Mutating a nanobody against a phage tail protein

The surface our nanobody covers belongs to a phage tail protein. It is a patch of strands and loops, where aromatic and aliphatic side chains mix with threonines and acidic residues.

Here is the target: MTPASYVRSILVNKISQLPNLSAEHIHAFFVGNDLTNTDPILVITELPDYSQDYGNSRPVSVKKQVQIEFYYPKDYQEDMSAIEQAVKDLLLANDLYCNSDAGHVLTPDTQNIENTLKFIYTKEEI

And here is the starting nanobody: QVKLEESGGGLVQAGGSLRLSCAASGRTSSIRYMGWFRQTPGKERELVAAIALRIGGTHYADSVKGRFTISRDNAKSTVYLQMNSLKPEDTAVYYCAAASPSEYKVYWGPGTQVTVSS

Computed backbone of the complex, before any changes:
């Protein structure tokens, strides 16, 4: 399972713990055809391997990094920080650590708020 | 508002190569993801390759990993799919897609036929 699909599966399996999110609006790699303008959209993508630990000139563990972009509807009224914190807490419980939080940015042309979180975790390469 | 134009498809022998291009024009400022899907008759479109435009992160379907490479030209809002070691199983209509999550919209190109003969 790819890092992005793995992270998506964690969120979807525990969707009831995530306020205001639904599984159909959490995407890995690319946004599909199932879009709405009333719910947040999450897109999970992979970043280059964060770091590698080597034994005998080959990796024995790899730090994987994923990015989650949050796209909120125009004039969104719910608590965006609470949504993001719930995602952080769930991923931390699965040993994925948030190492970047870009902060909320308003896009002037679409009037939507966006945020980007980055997470790291270790995958064993035996 | 966004128009996608694919080029580079055609007929090629197995083991050969093709390079697809997709140019995005219009109001592209909110496009965050681009990629290629492919479709054979009677099947759903499947994701072949995708690129996250702001960070450059890429993804490939397992069936094309190591043979296909997605890349972009930041100056022209153009993405490319370099297809090497082509197999008859790669025969399909290839569609460029561009996603704007903030607009809740996915734009699709008209598609380009790739035919790989044995």
């Amino acid at each position: 399972m790819t890092p992005a699909s793995y992270v998506r599966s964690i969120l979807v399996n525990k969707i009831s713990q995530l306020p205001n999110l639904s599984a159909e609006h959490i995407h890995a790699f690319f946004v599909g055809n199932d879009l709405t303008n009333t719910d947040p959209i999450l897109v999970i993508t992979e970043l280059p391997d964060y770091s590698q630990d080597y034994g005998n000139s080959r990796p024995v563990s790899v730090k994987k990094q994923v990015q989650i972009e949050f796209y909120y509807p125009k004039d969104y009224q719910e608590d965006m920080s609470a949504i993001e914190q719930a995602v952080k807490d769930l991923l931390l419980a699965n040993d994925l650590y948030c190492n970047s939080d870009a902060g909320h940015v308003l896009t002037p042309d679409t009037q939507n708020i966006e945020n980007t979180l980055k997470f790291i975790y270790t995958k064993e390469e035996i | 508002q966004v128009k996608l134009e694919e080029s580079g498809g055609g007929l090629v022998q197995a083991g050969g190569s093709l390079r697809l291009s997709c140019a995005a024009s219009g109001r592209t400022s909110s496009i965050r993801y681009m990629g290629w899907f492919r479709q054979t008759p009677g099947k759903e479109r499947e994701l072949v390759a995708a690129i996250a435009l702001r960070i450059g992160g890429t993804h490939y379907a397992d069936s094309v990993k190591g043979r296909f490479t997605i890349s972009r030209d930041n100056a022209k809002s153009t993405v490319y799919l370099q297809m090497n070691s082509l197999k008859p199983e790669d025969t399909a209509v290839y569609y460029c897609a561009a996603a704007s999550p903030s607009e809740y919209k996915v734009y699709w190109g008209p598609g380009t036929q790739v035919t790989v003969s044995s």

Residues are numbered sequentially along each chain, without an antibody numbering scheme. Every structure and outcome here is computed, and none is measured. Each design is made from the best one so far, which we call the reference, and is compared with it.

Design 1. Basically, Tyr104 to Phe with Val106 to Leu, both in CDR3, pushes predicted binding downward. Without the hydroxyl, residue 104 keeps the target's Thr36, Ile41 and Pro73 and gains Tyr72, but leaves Leu35 and Asn37. Leu106 still lies against target Gly32 and also reaches Phe30. The contacts don't tell us which mutation costs more.

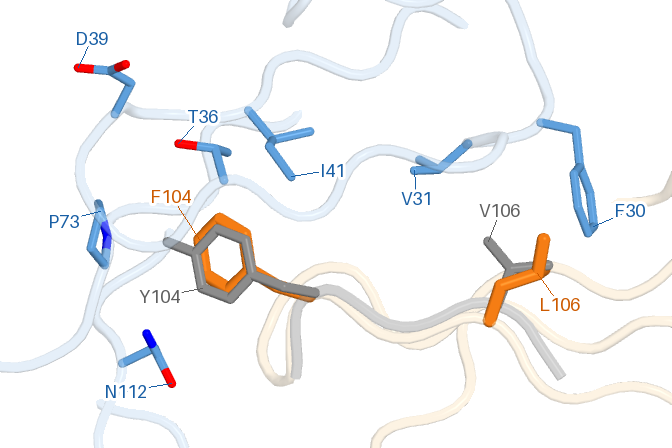
Tyr104 to Phe and Val106 to Leu near Phe30, Thr36, Ile41 and Pro73, with old side chains gray, new ones orange and target residues blue. In every panel, a dashed line is a polar contact in that particular model; a bond that most other predictions lack is treated as absent in the text.

Design 2. We check Arg54 to Lys in CDR2 with Val106 to Ile, and predicted affinity comes back down. Arg54 forms salt bridges with the target's Glu69 and Glu114, whereas lysine only grazes Glu69. Arginine's broad charged head probably spans these acids as a single amine cannot. Ile106 adds contact with target Phe30, but both mutations are discarded.

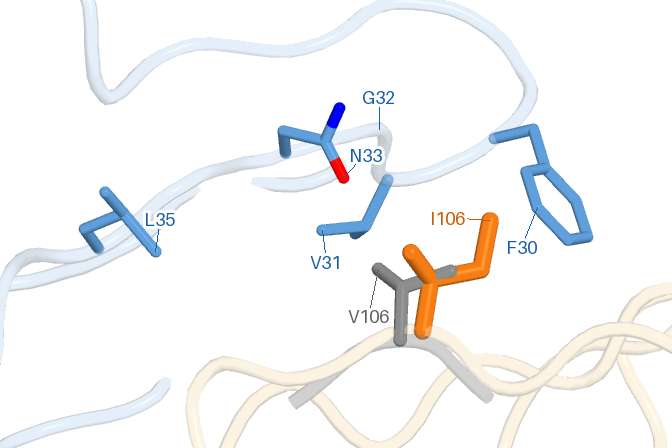
Val106 to Ile beside the target's Phe30, Val31 and Gly32.

Design 3. Put simply, Ala50 to Leu in CDR2 with Ser102 to Lys in CDR3 is predicted to make the binder stick far less tightly. In the reference, Ala50 rests on target Phe30, and Ser102 on Thr110 and Asn112. The larger side chains may crowd these sites, but no reliable pose emerges for us to inspect.

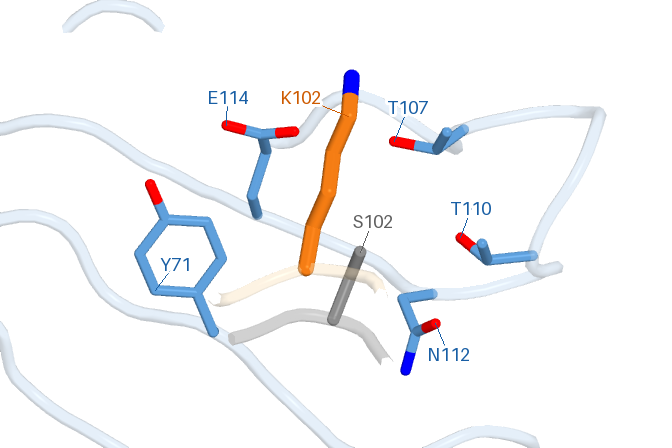
Ser102 to Lys near the target's Thr107, Thr110 and Asn112.

Design 4. Predicted binding after His59 to Leu in CDR2 and Ser102 to Tyr is far worse than that of the reference. We replace a ring that lies against target Phe29 and put a bulky one by Thr110 and Asn112. The complex again cannot be placed with confidence, so the cause stays open.

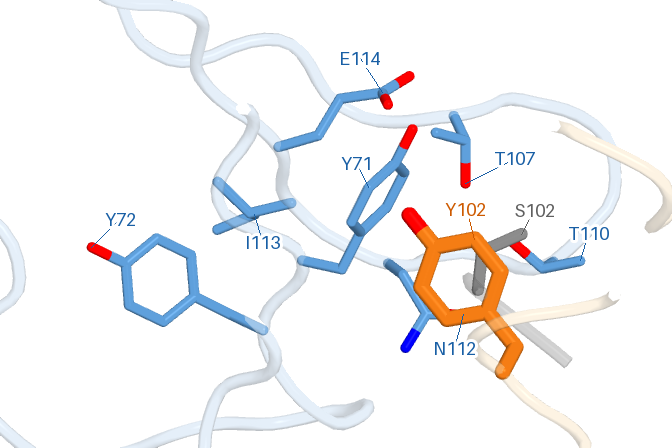
Ser102 to Tyr near the target's Tyr71, Thr110 and Asn112.

Design 5. If Gly57 to Tyr in CDR2 and Ala99 to Trp in CDR3 go ahead, the reference is expected to remain the better binder. Tyr57 reaches target Phe29, and Trp99 trades Phe30 for Val31, Ile41 and Val43. Elsewhere, the binder's Arg27 and Tyr104 gain contacts, but Ser29 loses its hydrogen bond to target Asp109, Arg32 leaves Tyr71, and Arg54 loses Glu114. Fitting both rings may disturb more than it adds.

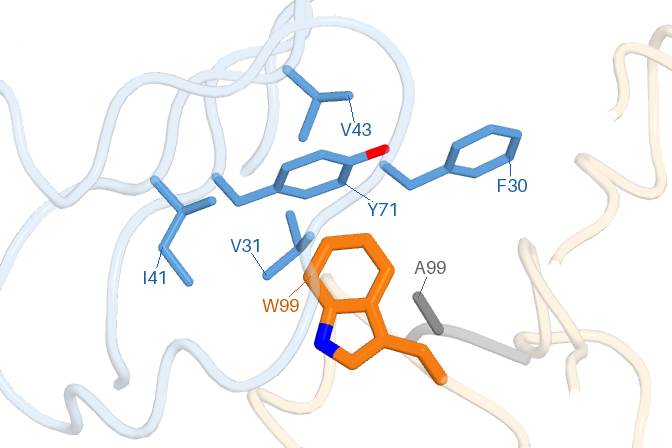
Ala99 to Trp among the target's Phe30, Val31, Ile41 and Val43.

Design 6. Basically, Ser29 to Ala in CDR1 with Tyr104 to Phe lowers predicted binding. Alanine cannot make the serine's hydrogen bond to target Asp109, and the binder's Arg32 slips off Tyr71. Phe104 keeps most of the tyrosine's neighbors, exchanging target Leu35 for Tyr72. The lost hydrogen bond is a plausible cost, though it isn't tested alone.

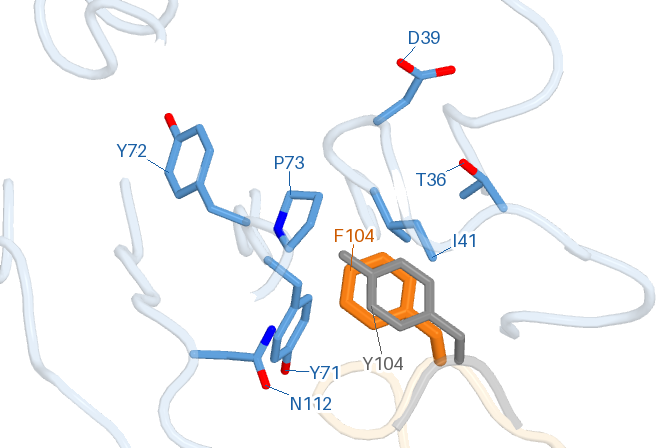
Tyr104 to Phe beside the target's Thr36, Ile41, Tyr72 and Pro73.

Design 7. We check Gly57 to Ser, and predicted affinity comes back up. Glycine hardly meets target Glu46, while serine hydrogen-bonds to its backbone. This mutation comes alone, so it earns the credit, probably by supplying a polar partner with little added bulk. Ser57 goes into the reference.

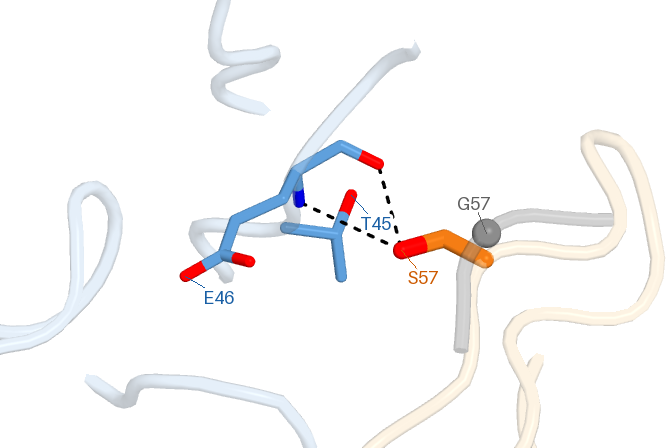
Gly57 to Ser beside the target's Thr45 and Glu46.

Design 8. Put simply, Gly35 to Met in CDR1 with Ser102 to Asp is predicted to loosen binding greatly. Methionine settles against target Phe30, which glycine only brushed. But the current reference has Ser102 hydrogen-bonded to target Thr110 and, through its backbone, to Asn112, and Asp102 abandons both for Tyr71. The binder's Arg32 and Ala97 also lose packing, perhaps outweighing new contacts from Tyr104.

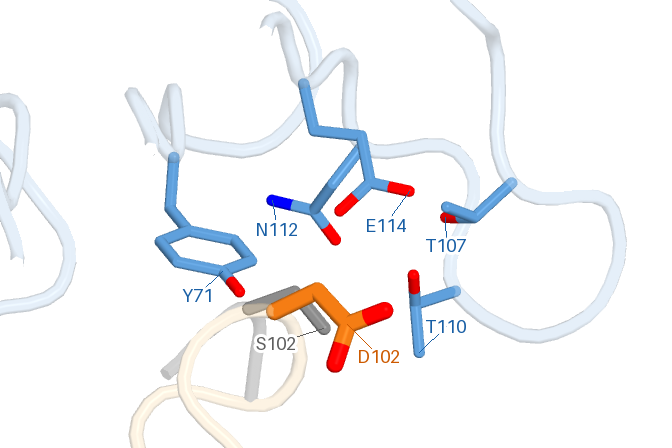
Ser102 to Asp near the target's Tyr71, Thr110 and Asn112.

Design 9. Modelled binding after Ile55 to Val in CDR2 and Tyr104 to Met is worse than that of the reference. Residue 55 shifts from target Gln67 to Leu47. Met104 retains Ile41 and Pro73, but gives up Thr36, Asn37 and the tyrosine's hydrogen bond to the Asp39 backbone. That thinner coverage may contribute to the drop.

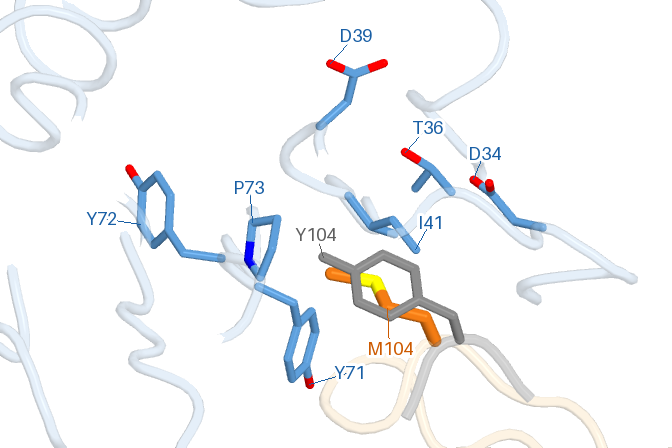
Tyr104 to Met near the target's Thr36, Asp39, Ile41 and Pro73.

Design 10. If Ala99 to Phe and Ser102 to Asp go ahead, the reference is predicted to be outperformed. Phe99 keeps target Phe30 and Val31 and extends to Ile41 and Tyr71, filling out a hydrophobic patch. Asp102 now hydrogen-bonds to target Thr107 and the backbone of Asp109, despite that residue's nearby like charge. The binder's Pro101 moves from Val31 to Thr107. Compare design 8: the same aspartate sits differently, so its value seems to depend on its neighbors. Both mutations carry forward.

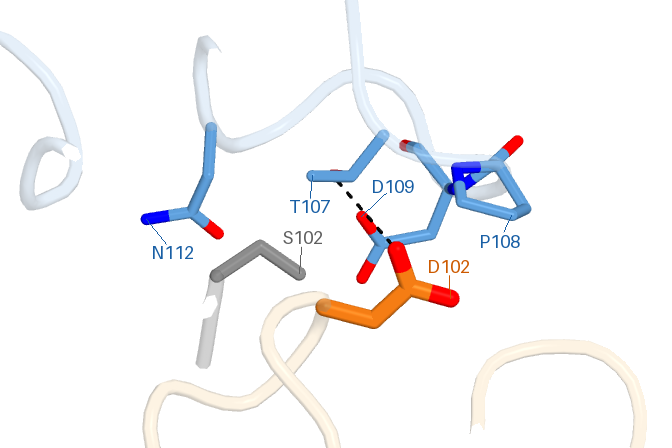
Ser102 to Asp near the target's Thr107, Pro108 and Asp109, with the old binder laid onto the new pose.

Design 11. Basically, Tyr33 to Ile in CDR1 with Ile55 to Leu pushes predicted binding far downward. Tyr33 lies across the target's Phe30, Val43, Thr45 and Tyr71 and hydrogen-bonds to Glu69. Isoleucine keeps only Phe30 and Val43. Residue 55 touches target Leu47 either way, so suspicion falls mainly on the missing tyrosine.

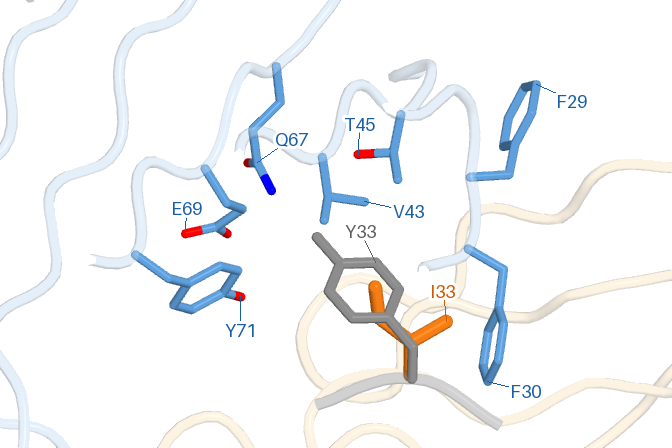
Tyr33 to Ile among the target's Phe30, Val43, Thr45, Glu69 and Tyr71.

Design 12. We check Tyr33 to Asp by itself, and predicted affinity is down. Aspartate retains only target Phe30 and puts a negative charge near Glu69, where the hydrogen bond was. The binder's Pro101 also leaves Thr107. Both replacements suggest that this site favors a broad ring with a donor at its tip.

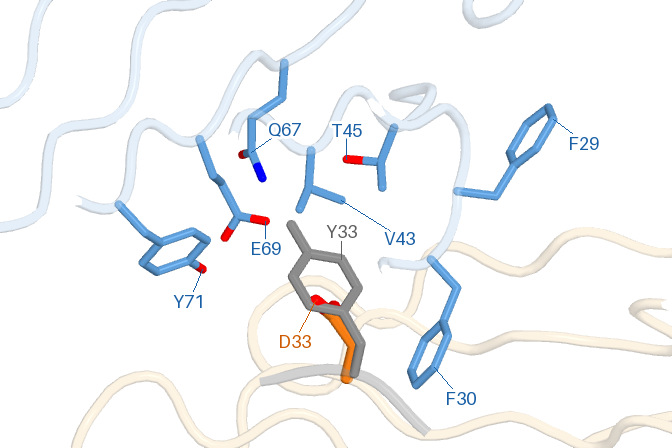
Tyr33 to Asp near the target's Phe30, Val43 and Glu69.

Design 13. Put simply, Gly35 to Met with Tyr104 to Phe is predicted to make the binder stick more tightly. Met35 rests on target Phe30, and so now do the binder's Ala50 and framework Leu47, while Ala97 and Phe99 leave it. Phe104 keeps the tyrosine's packing but loses hydrogen bonds to the target backbone at Asp39, Ile41 and Tyr71. Repacking around Phe30 may outweigh that loss. Both mutations appeared in poorer designs earlier, so context seems to matter, and here we keep them.

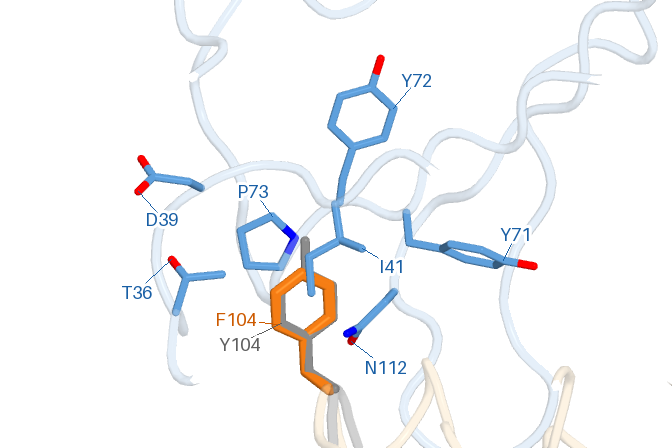
Tyr104 to Phe beside the target's Asp39, Ile41, Tyr71 and Pro73.

Design 14. Computed binding after Pro101 to Gly in CDR3 and Phe104 to Leu is better than that of the reference. Glycine gives up packing on target Tyr71 and a backbone hydrogen bond to Asn112. Leu104 leaves target Thr36 and Asn37, keeps Ile41, Tyr71, Tyr72 and Pro73, and adds Asn112, while the binder's Met35 gains Val31. These contacts don't readily explain the gain, though a freer loop might settle better. The pair joins the reference.

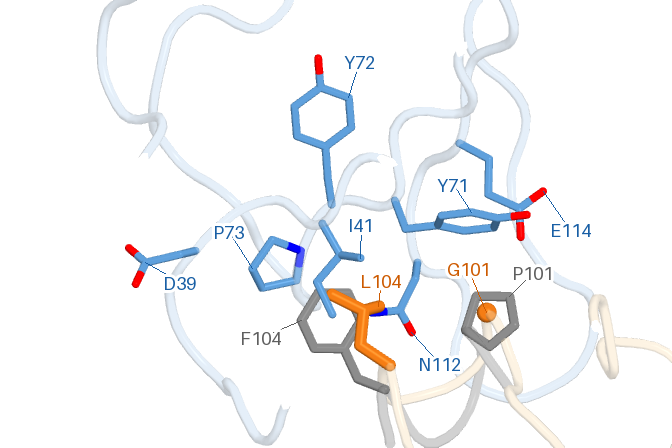
Phe104 to Leu and Pro101 to Gly near the target's Ile41, Tyr71, Pro73 and Asn112.

Design 15. If Asp102 to Tyr and Leu104 to Ala go ahead, the reference is expected to be much the better binder. Tyr102 lies on target Thr107, Pro108 and Thr110 and bonds through its backbone to Thr110 and Asn112, but the aspartate's side-chain hydrogen bonds are gone. Ala104 scarcely reaches target Ile41 and Tyr71, probably leaving the leucine's site underfilled. Either loss could matter.

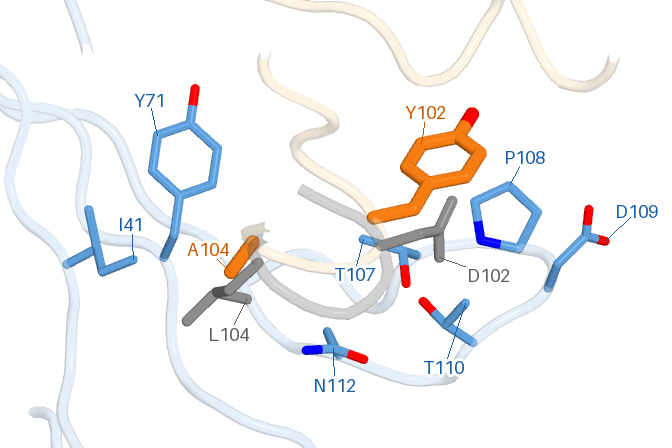
Asp102 to Tyr and Leu104 to Ala near the target's Ile41, Tyr71, Thr107 and Thr110.

The best design overall is therefore design 14, carrying Met35, Ser57, Phe99, Gly101, Asp102 and Leu104. Its interface is modelled with confidence, and it is predicted to bind far better than the start.

Here is its sequence: QVKLEESGGGLVQAGGSLRLSCAASGRTSSIRYMMWFRQTPGKERELVAAIALRIGSTHYADSVKGRFTISRDNAKSTVYLQMNSLKPEDTAVYYCAAFSGDELKVYWGPGTQVTVSS

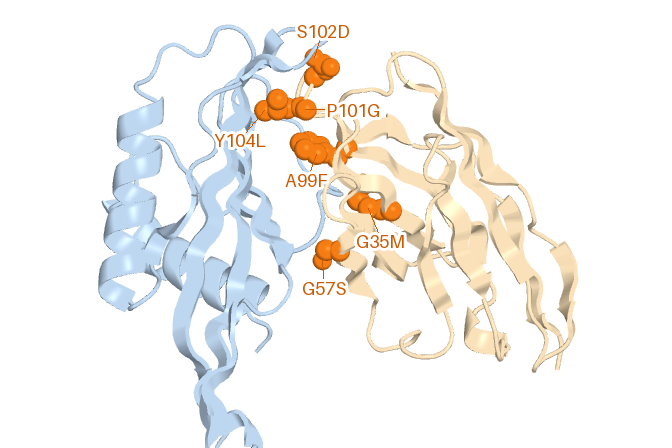
The final complex, with the target pale blue, the binder pale orange and side chains that differ from the start as orange spheres.

So what does this target want? The predictions favor hydrophobic cover for its Phe30, Val31, Ile41 and Tyr71. On the binder, Met35, Phe37, Leu47, Ala50 and His59 surround Phe30, while Phe99 spans the others. Position 104 seems to need a substantial hydrophobic side chain against target Ile41 through to Tyr71, Tyr72 and Pro73, with leucine serving in the best design.

For the polar sites, the predictions favor the binder's Tyr33 hydrogen-bonding to target Glu69, Arg54 bridging Glu69 and Glu114, and Ser57 meeting the Glu46 backbone. Binder Arg32 and Arg27 add salt bridges to Glu114 and Asp109. Position 102 does best with a short hydrogen-bonding side chain against the target's Thr107 to Thr110 stretch, aspartate when Phe99 accompanies it.

The predictions argue against replacing Tyr33 and, less directly, against lysine at 54, lysine or tyrosine at 102, and alanine at 104. Most of these mutations come in pairs, and several fare differently in different company, so each is best judged together with its neighbors.